# Substitutions in a nanobody against a DUF1330 protein

The target is a DUF1330 domain-containing protein from Rhodobacterales.

Target sequence: MAVTVLALTTLHPGGDAALQTYLDVVGPLMESAGARLVSRHAVARVLAGDGPARYVSLVSYPSEAAVREVFESPAYLALSSVKAAAFSHYEVSLLDRMV

Starting nanobody, numbered sequentially rather than by an antibody scheme: EVKLVESGGGLVQPGGSLRLSCAASGSFSMLDEMGWYRQTPGKQRDLVADINNDGSTKYGDSVKGRFTISRDNTKNTVYLQMNSLKPEDTAVYYCYGEYFGELKYWGQGTQVTVSS

Predicted starting complex, target first:
Amino acid sequence: MAVTVLALTTLHPGGDAALQTYLDVVGPLMESAGARLVSRHAVARVLAGDGPARYVSLVSYPSEAAVREVFESPAYLALSSVKAAAFSHYEVSLLDRMV
Amino acid sequence: EVKLVESGGGLVQPGGSLRLSCAASGSFSMLDEMGWYRQTPGKQRDLVADINNDGSTKYGDSVKGRFTISRDNTKNTVYLQMNSLKPEDTAVYYCYGEYFGELKYWGQGTQVTVSS
């Protein structure tokens, strides 16, 4: 059963090298797991509240197990300092369909 | 790292056709956008065509109706079909790709020459 992952991200100013390092690790993991980008949008203007982040991304995975293959992998878990250098805001959530 | 490799350029007579290809390879090839820019000597790169991962497209005004961009996500390849070529289409054509609106990748460019 396909599942959707929400990513809320803001890029760290001057963090392009760290972002490339992150993608060099996470890109192959996501492709191997069958991840497919559904959409990515930049937040143009916050209409109410504090705003979620600069970018809102939806990524489809073929199953929840495929999501765990990425986010529980040793390679992903080793990226803490790379993520901190690449992103000033980074949140990733598994989504459910609404009833 | 992402690498973009172009092919299909060359010399063609006015009114002719060419098909450009650009394959993305490397550690991450799920790019948000892929497309083509072109540049003549002494000028900035101009948008020719762009295609998003969802299949939506944009075209430069001077090529609309004559050029068609398409994308094969299973091969991570973008194509540009160029019909009814004119001498003003002569340029170096660069494949580009983009991730997160910030990381941009460029090919080395391929020469297209339209001359009688």

All structures and effects on binding here are a prediction model's plausible guesses, not measurements.

## Y99M and L103S

What happens when the binder's CDR3 takes Y99M and L103S? Predicted affinity decreases, so the starting design remains the reference, the best design so far. Its Tyr99 lies against target Leu23 and hydrogen-bonds to Arg40, while its Leu103 rests on target Asp16 and Leu19. The mutant cannot be placed reliably, perhaps because both sets of contacts are disturbed.

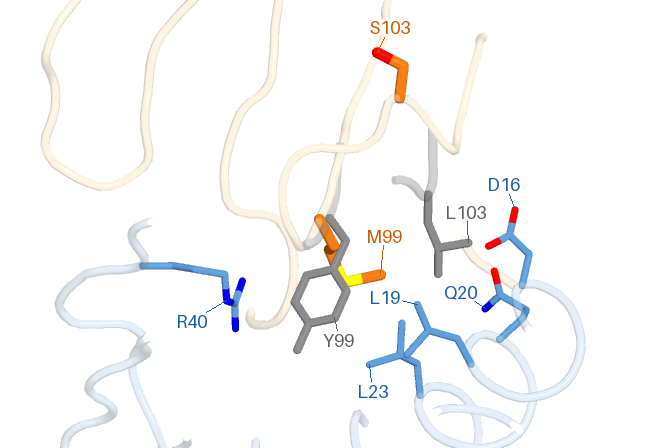
Y99M and L103S laid onto the reference pose near target Leu19, Leu23 and Arg40, with old side chains gray, new ones orange and target residues blue. Throughout, dashed lines are the polar contacts of just the one model drawn; a bond that most other predictions lack is treated as absent in the text.

## Y99N and F100I

How does the binder fare with Y99N and F100I? It loses predicted affinity and has no dependable pose. In the reference, Phe100 sits among target Leu11, Leu19, Arg40, Tyr55 and Phe87, a largely hydrophobic site. Removing two neighboring rings may cost too much packing.

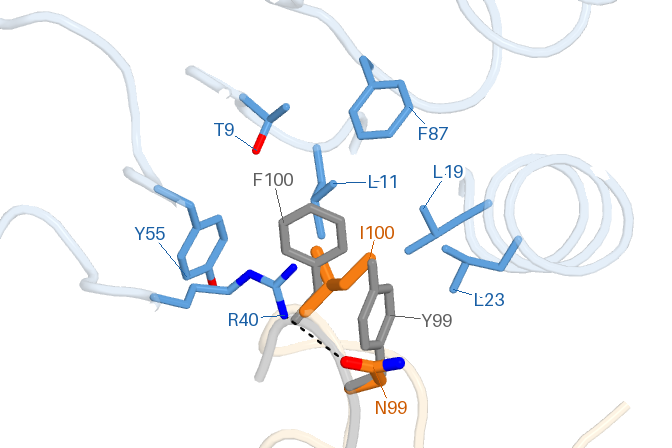
Y99N and F100I near target Leu11, Leu23, Arg40 and Tyr55.

## M30W and N53F

What follows from M30W in CDR1 and N53F in CDR2? Predicted affinity increases, and this mutant becomes the reference. Binder Met30 touches target Arg36 and Leu37, whereas Trp30 meets target Met30 and Leu37. Binder position 53 trades a hydrogen bond to the Leu37 backbone for packing against that residue. Either new ring may help by covering this nonpolar patch.

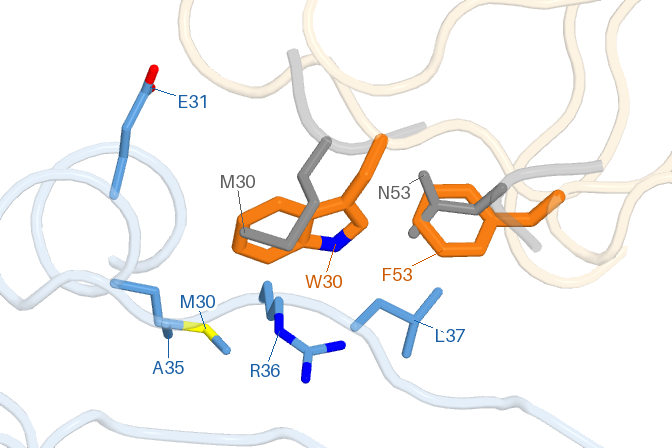
M30W and N53F near target Met30, Arg36 and Leu37.

## Y99D and F100G

Where do Y99D and F100G take predicted affinity? It decreases sharply, and no reliable pose emerges. Aspartate could in principle pair with target Arg40, but both rings are gone, and glycine offers no side chain to target Leu11 and Leu19.

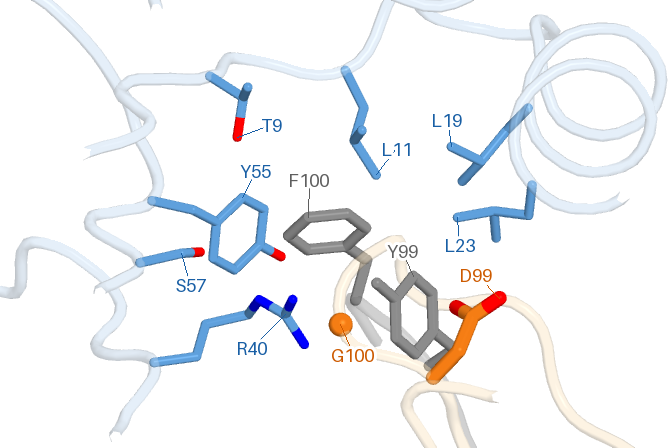
Y99D and F100G laid onto the reference pose near target Leu11, Leu19 and Arg40.

## F28S and F53W

What is the effect of pairing F28S with F53W? Predicted affinity decreases. Binder Ser28 loses the contact Phe28 makes with target Leu23, and binder Tyr99 loses its hydrogen bond to target Arg40. The larger Trp53 still packs only against target Leu37, apparently offering little in return.

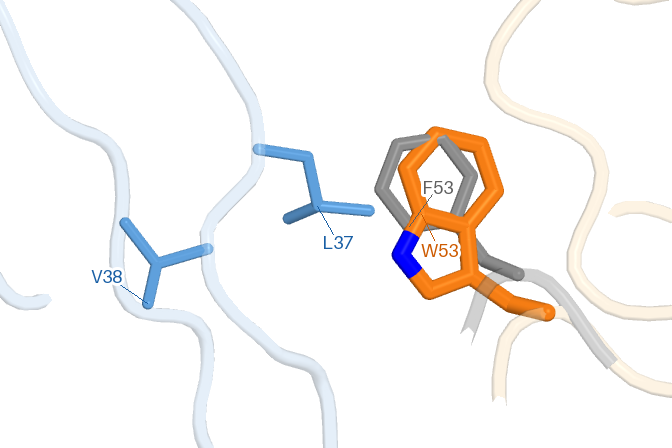
F53W beside target Leu37 and Val38.

## F28L and F100V

How do the aliphatic substitutions F28L and F100V compare? Predicted affinity is about unchanged, and the reference stays. Binder Leu28 leaves target Leu23 and grazes Gly27. Binder Val100 gives up target Leu11 and Leu19 but keeps Arg40 and Tyr55, including its backbone hydrogen bond to the latter. Binder Tyr99 loses its bond to target Arg40 yet gains Leu19, which may compensate.

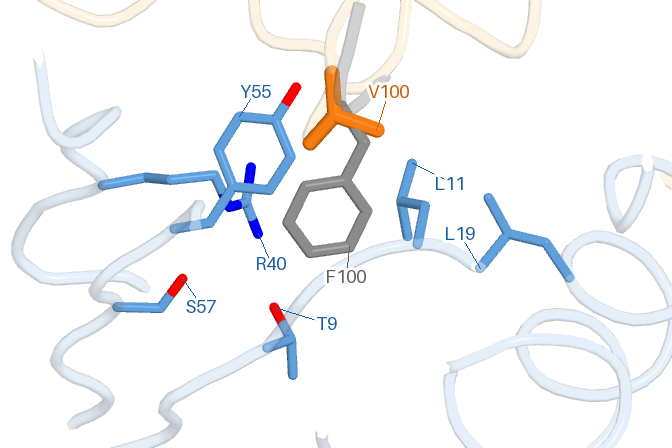
F100V near target Leu11, Leu19, Arg40 and Tyr55.

## Y99V and E102A

What comes of shortening two CDR3 side chains with Y99V and E102A? Predicted affinity increases, and both substitutions are carried forward. Binder Glu102 packs against target Leu11 but lies near the negatively charged Asp16, and neutral Ala102 only brushes them. Binder Val99 gives up the hydrogen bond to target Arg40 and most of the tyrosine's packing. Relief of charge repulsion plausibly outweighs these losses, though neither substitution is tested alone.

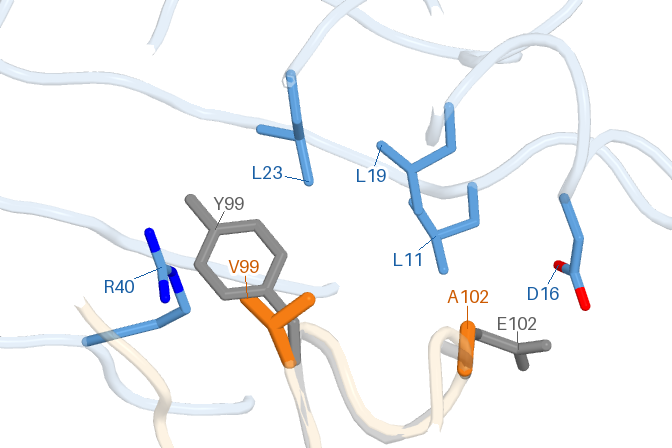
Y99V and E102A near target Leu11, Asp16, Leu23 and Arg40.

## F53R and V99L

How does the design respond to F53R and V99L? Its predicted affinity decreases. Binder Arg53 still meets target Leu37, and binder Leu99 is as loosely engaged as valine. Binder Trp30 gains packing, but Phe100 loses target Leu11. That loss, or a charge beside nonpolar Leu37, may be responsible.

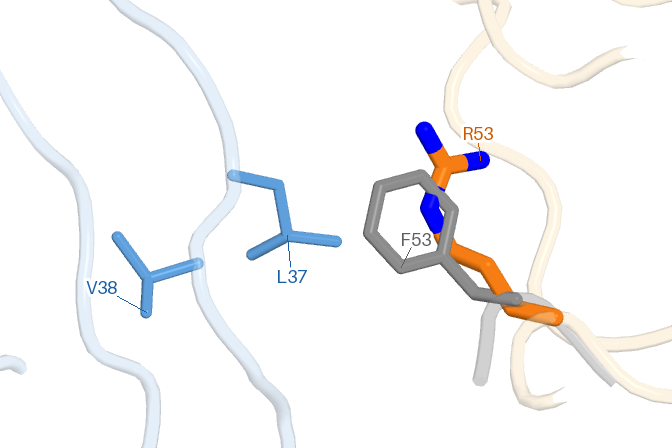
F53R beside target Leu37 and Val38.

## S27G and F53L

What do S27G and F53L do together? They bring a large decrease in predicted affinity. Binder Ser27 hydrogen-bonds to target Asp24 and rests against Pro28, whereas Gly27 merely grazes target Glu31. Binder Leu53 keeps contact with target Leu37. A loosened CDR1 and the missing ring at 53 could both contribute.

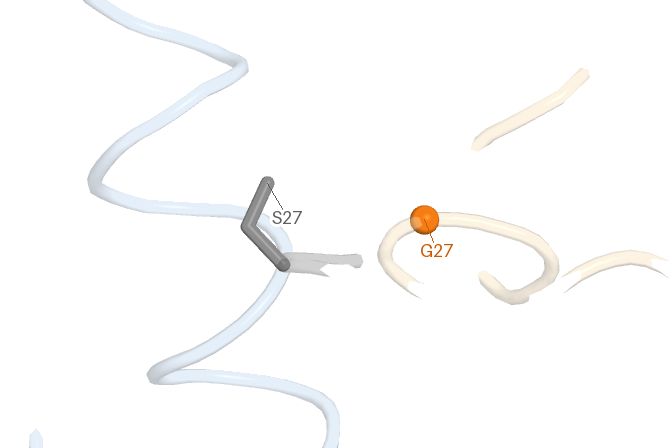
S27G with the old binder laid onto the new pose and no target residue near enough to draw.

## F100P and G101L

What if the CDR3 loop carries F100P and G101L? Predicted affinity decreases steeply, with no trustworthy pose. Proline lacks both the aromatic ring of binder Phe100 and a backbone NH, at a position whose backbone hydrogen-bonds to target Tyr55. Replacing the binder's flexible Gly101, which skims Tyr55, may constrain the loop further.

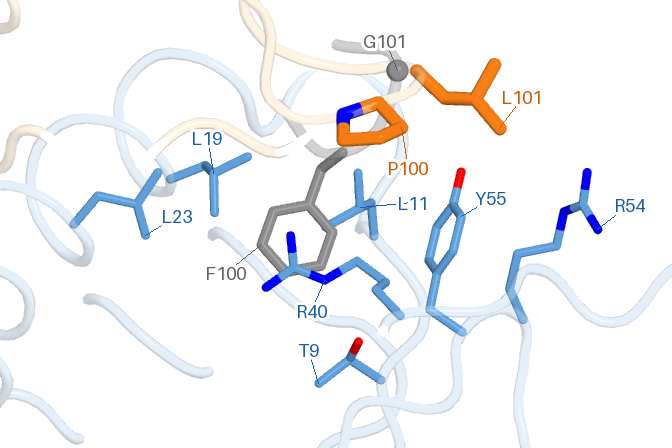
F100P and G101L near target Leu11, Arg40 and Tyr55.

## F28M and F53L

How does a mutant with F28M and F53L perform? Its predicted affinity is far lower. Binder Met28 loses target Leu23 and only brushes Glu31, while binder Leu53 contacts target Leu37 and Ser39. Both replacements are hydrophobic, suggesting that ring shape matters at one or both positions.

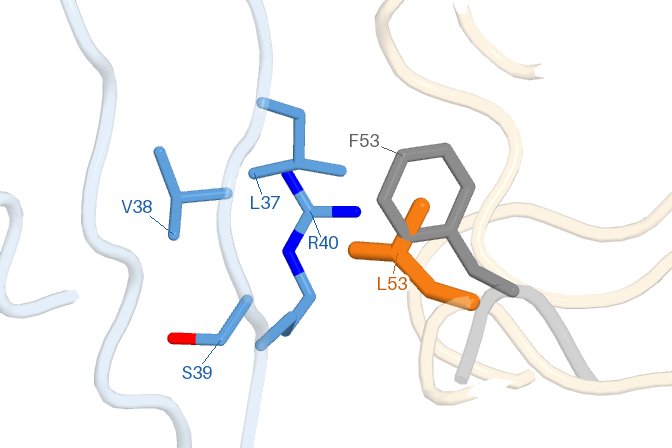
F53L near target Leu37 and Ser39.

## S27E and D32L

Which way do S27E and D32L move predicted affinity? It decreases. Binder Glu27 puts a like charge beside target Asp24 where serine offers a hydrogen bond, and binder Leu32 cannot form the salt bridge that Asp32 makes with target Arg40. New contacts from binder Phe28 and Trp30 apparently do not repay these electrostatic costs.

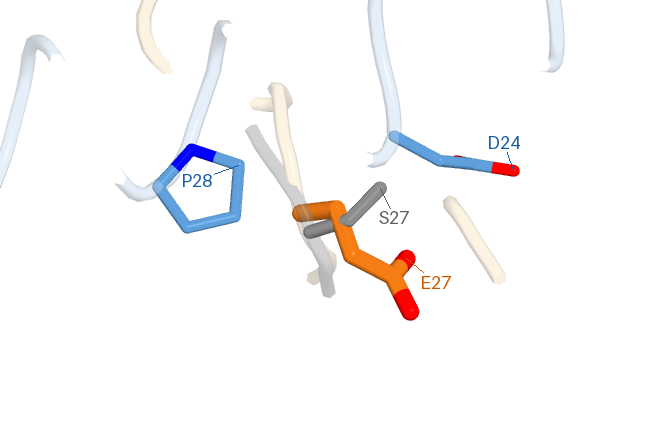
S27E beside target Asp24 and Pro28.

## S27H and F100W

What results from enlarging two side chains with S27H and F100W? Predicted affinity decreases greatly. Binder His27 keeps target Pro28 but loses the hydrogen bond to Asp24. Binder Trp100 retains most of the phenylalanine's contacts, exchanging target Leu23 for Phe87, while binder Asp32 stops packing against target Arg40. The lost bond or the extra bulk near Arg40 could be the cause.

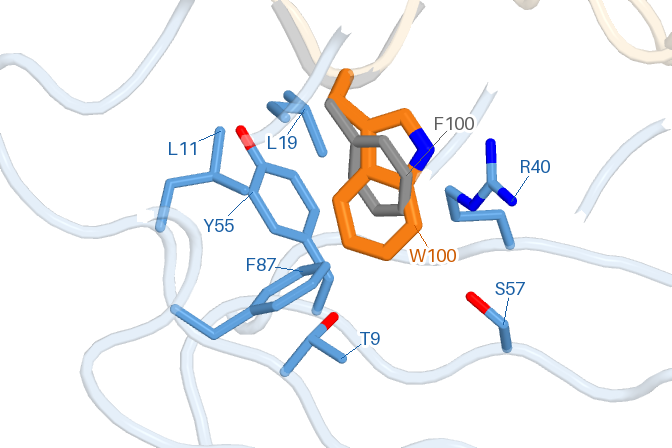
F100W near target Leu11, Arg40, Tyr55 and Phe87.

## S27R and F28Q

How do S27R and F28Q in CDR1 play out? The result is a decrease in predicted affinity. Although arginine might be expected to pair with target Asp24, binder Arg27 only skims target Gly27 and Glu31. Binder Gln28 also loses target Leu23, so the loop seems to slip from its place on the helix.

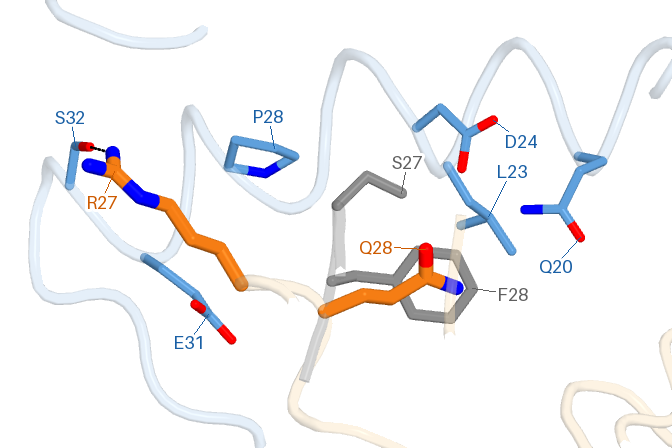
S27R and F28Q near target Leu23, Asp24 and Glu31, with the old binder laid onto the new pose.

## F28Y and S29T

What difference do F28Y and S29T make? Predicted affinity increases, making this mutant the reference. Binder Tyr28 keeps target Leu23, adds Met30 and hydrogen-bonds to Arg40, while binder Trp30 gains target Ala35, Arg36 and Leu37. Binder Thr29 loses serine's faint contact with target Glu31. The contacts point to the tyrosine, whose hydroxyl adds a polar partner to the ring, but threonine could help shape the loop.

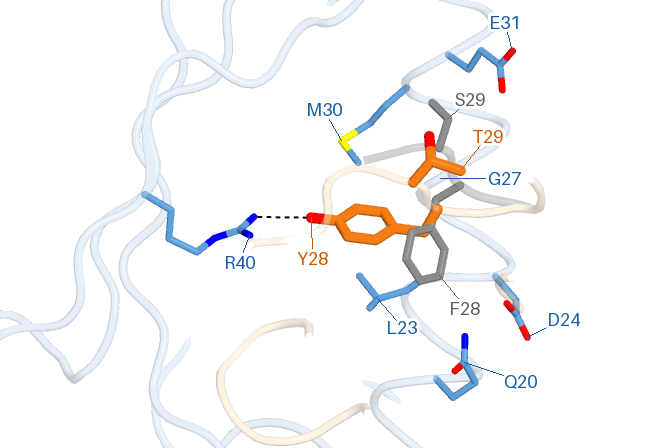
F28Y and S29T near target Leu23, Met30, Glu31 and Arg40.

## E33I and D54G

What happens when E33I and D54G remove two negative charges? Predicted affinity holds roughly steady, and neither substitution is kept. These binder positions make no lasting target contact before or after, which fits the result.

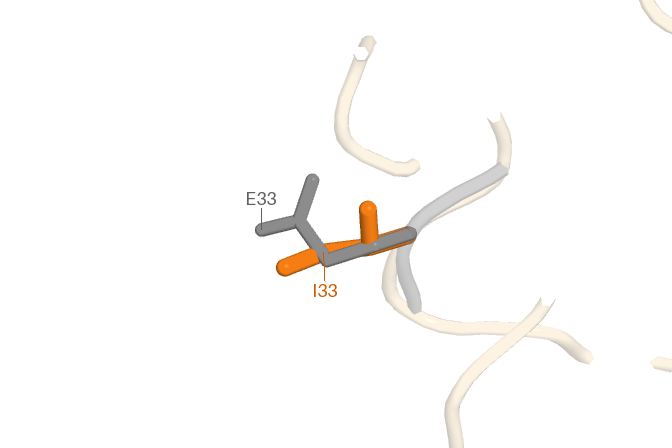
E33I, with no target residue near enough to draw.

## F53S and Y105N

How does the binder fare with F53S and Y105N? A large decrease in predicted affinity follows. Binder Ser53 loses target Leu37, and binder Asn105 loses the tyrosine's packing and hydrogen bond with target Gln20. Binder Tyr28 switches from target Met30 and Arg40 to Gln20. The short polar side chains seem unable to reach the rings' partners.

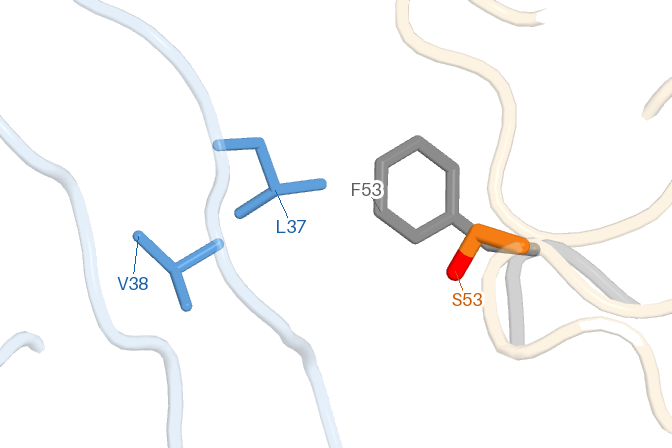
F53S beside target Leu37 and Val38.

## L31P and N52T

What is the outcome of L31P with N52T? Predicted affinity decreases sharply. Neither binder position has a steady target contact before or after, so contacts do not explain this. Proline might distort the binder backbone between Trp30 and Asp32.

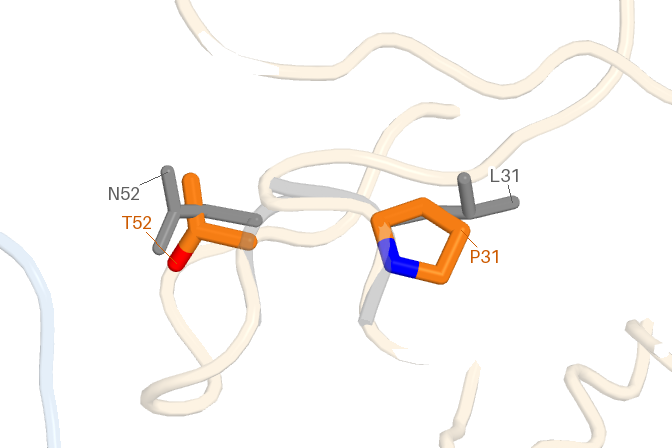
L31P and N52T, with no target residue near enough to draw.

## F100W and G101I

How do F100W and G101I compare with the reference? Predicted affinity decreases, for no reason evident in the contacts. Binder Trp100 keeps the phenylalanine's partners, and Ile101 grazes target Tyr55 as glycine does. The added bulk may strain the loop.

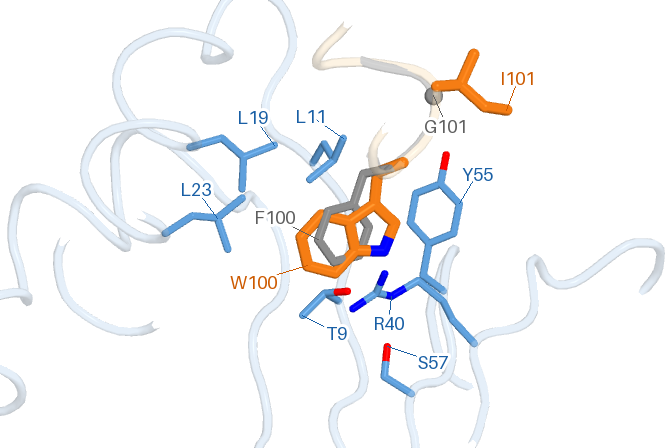
F100W and G101I near target Leu11, Leu19, Arg40 and Tyr55.

## What this target wants from a binder

The best design carries F28Y, S29T, M30W, N53F, Y99V and E102A. Its interface is confidently modelled, and its predicted affinity is far above that of the start.

Final sequence: EVKLVESGGGLVQPGGSLRLSCAASGSYTWLDEMGWYRQTPGKQRDLVADINFDGSTKYGDSVKGRFTISRDNTKNTVYLQMNSLKPEDTAVYYCYGEVFGALKYWGQGTQVTVSS

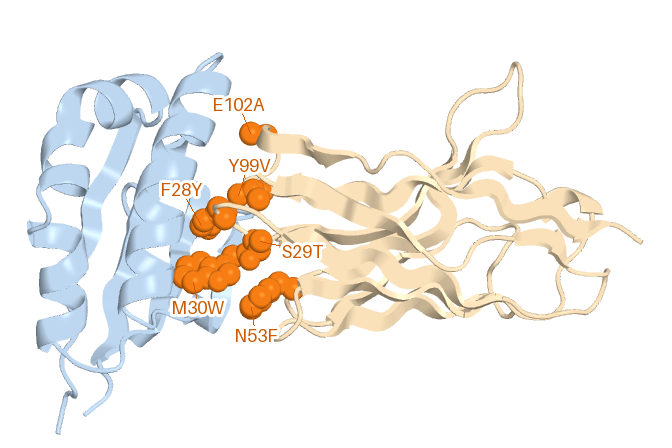
The final complex, with the target pale blue, the binder pale orange and side chains that differ from the start as orange spheres.

The predictions favor aromatic side chains over the target's nonpolar patches: binder Tyr28 on target Leu23 and Met30, and binder Trp30 and Phe53 around target Leu37. Binder Phe100 covers target Leu11 and Leu19 and bonds through its backbone to Tyr55, though valine is tolerated there in one mutant. Binder Leu103 adds packing along the helix at target Leu19.

The favored designs also keep specific polar partners: a small Ser27 for target Asp24, an acidic Asp32 for target Arg40, and Tyr105 for target Gln20. In the best one, binder Tyr28 also bonds to Arg40, and a neutral Ala102, introduced together with Val99, avoids a like charge beside target Asp16.

The predictions disfavor acidic residues near target Asp16 or Asp24, small polar replacements for the interface rings, extra bulk at binder positions 100 and 101, and proline at 31 or 100. Because every mutant pairs two substitutions, each preference at a single position remains an inference.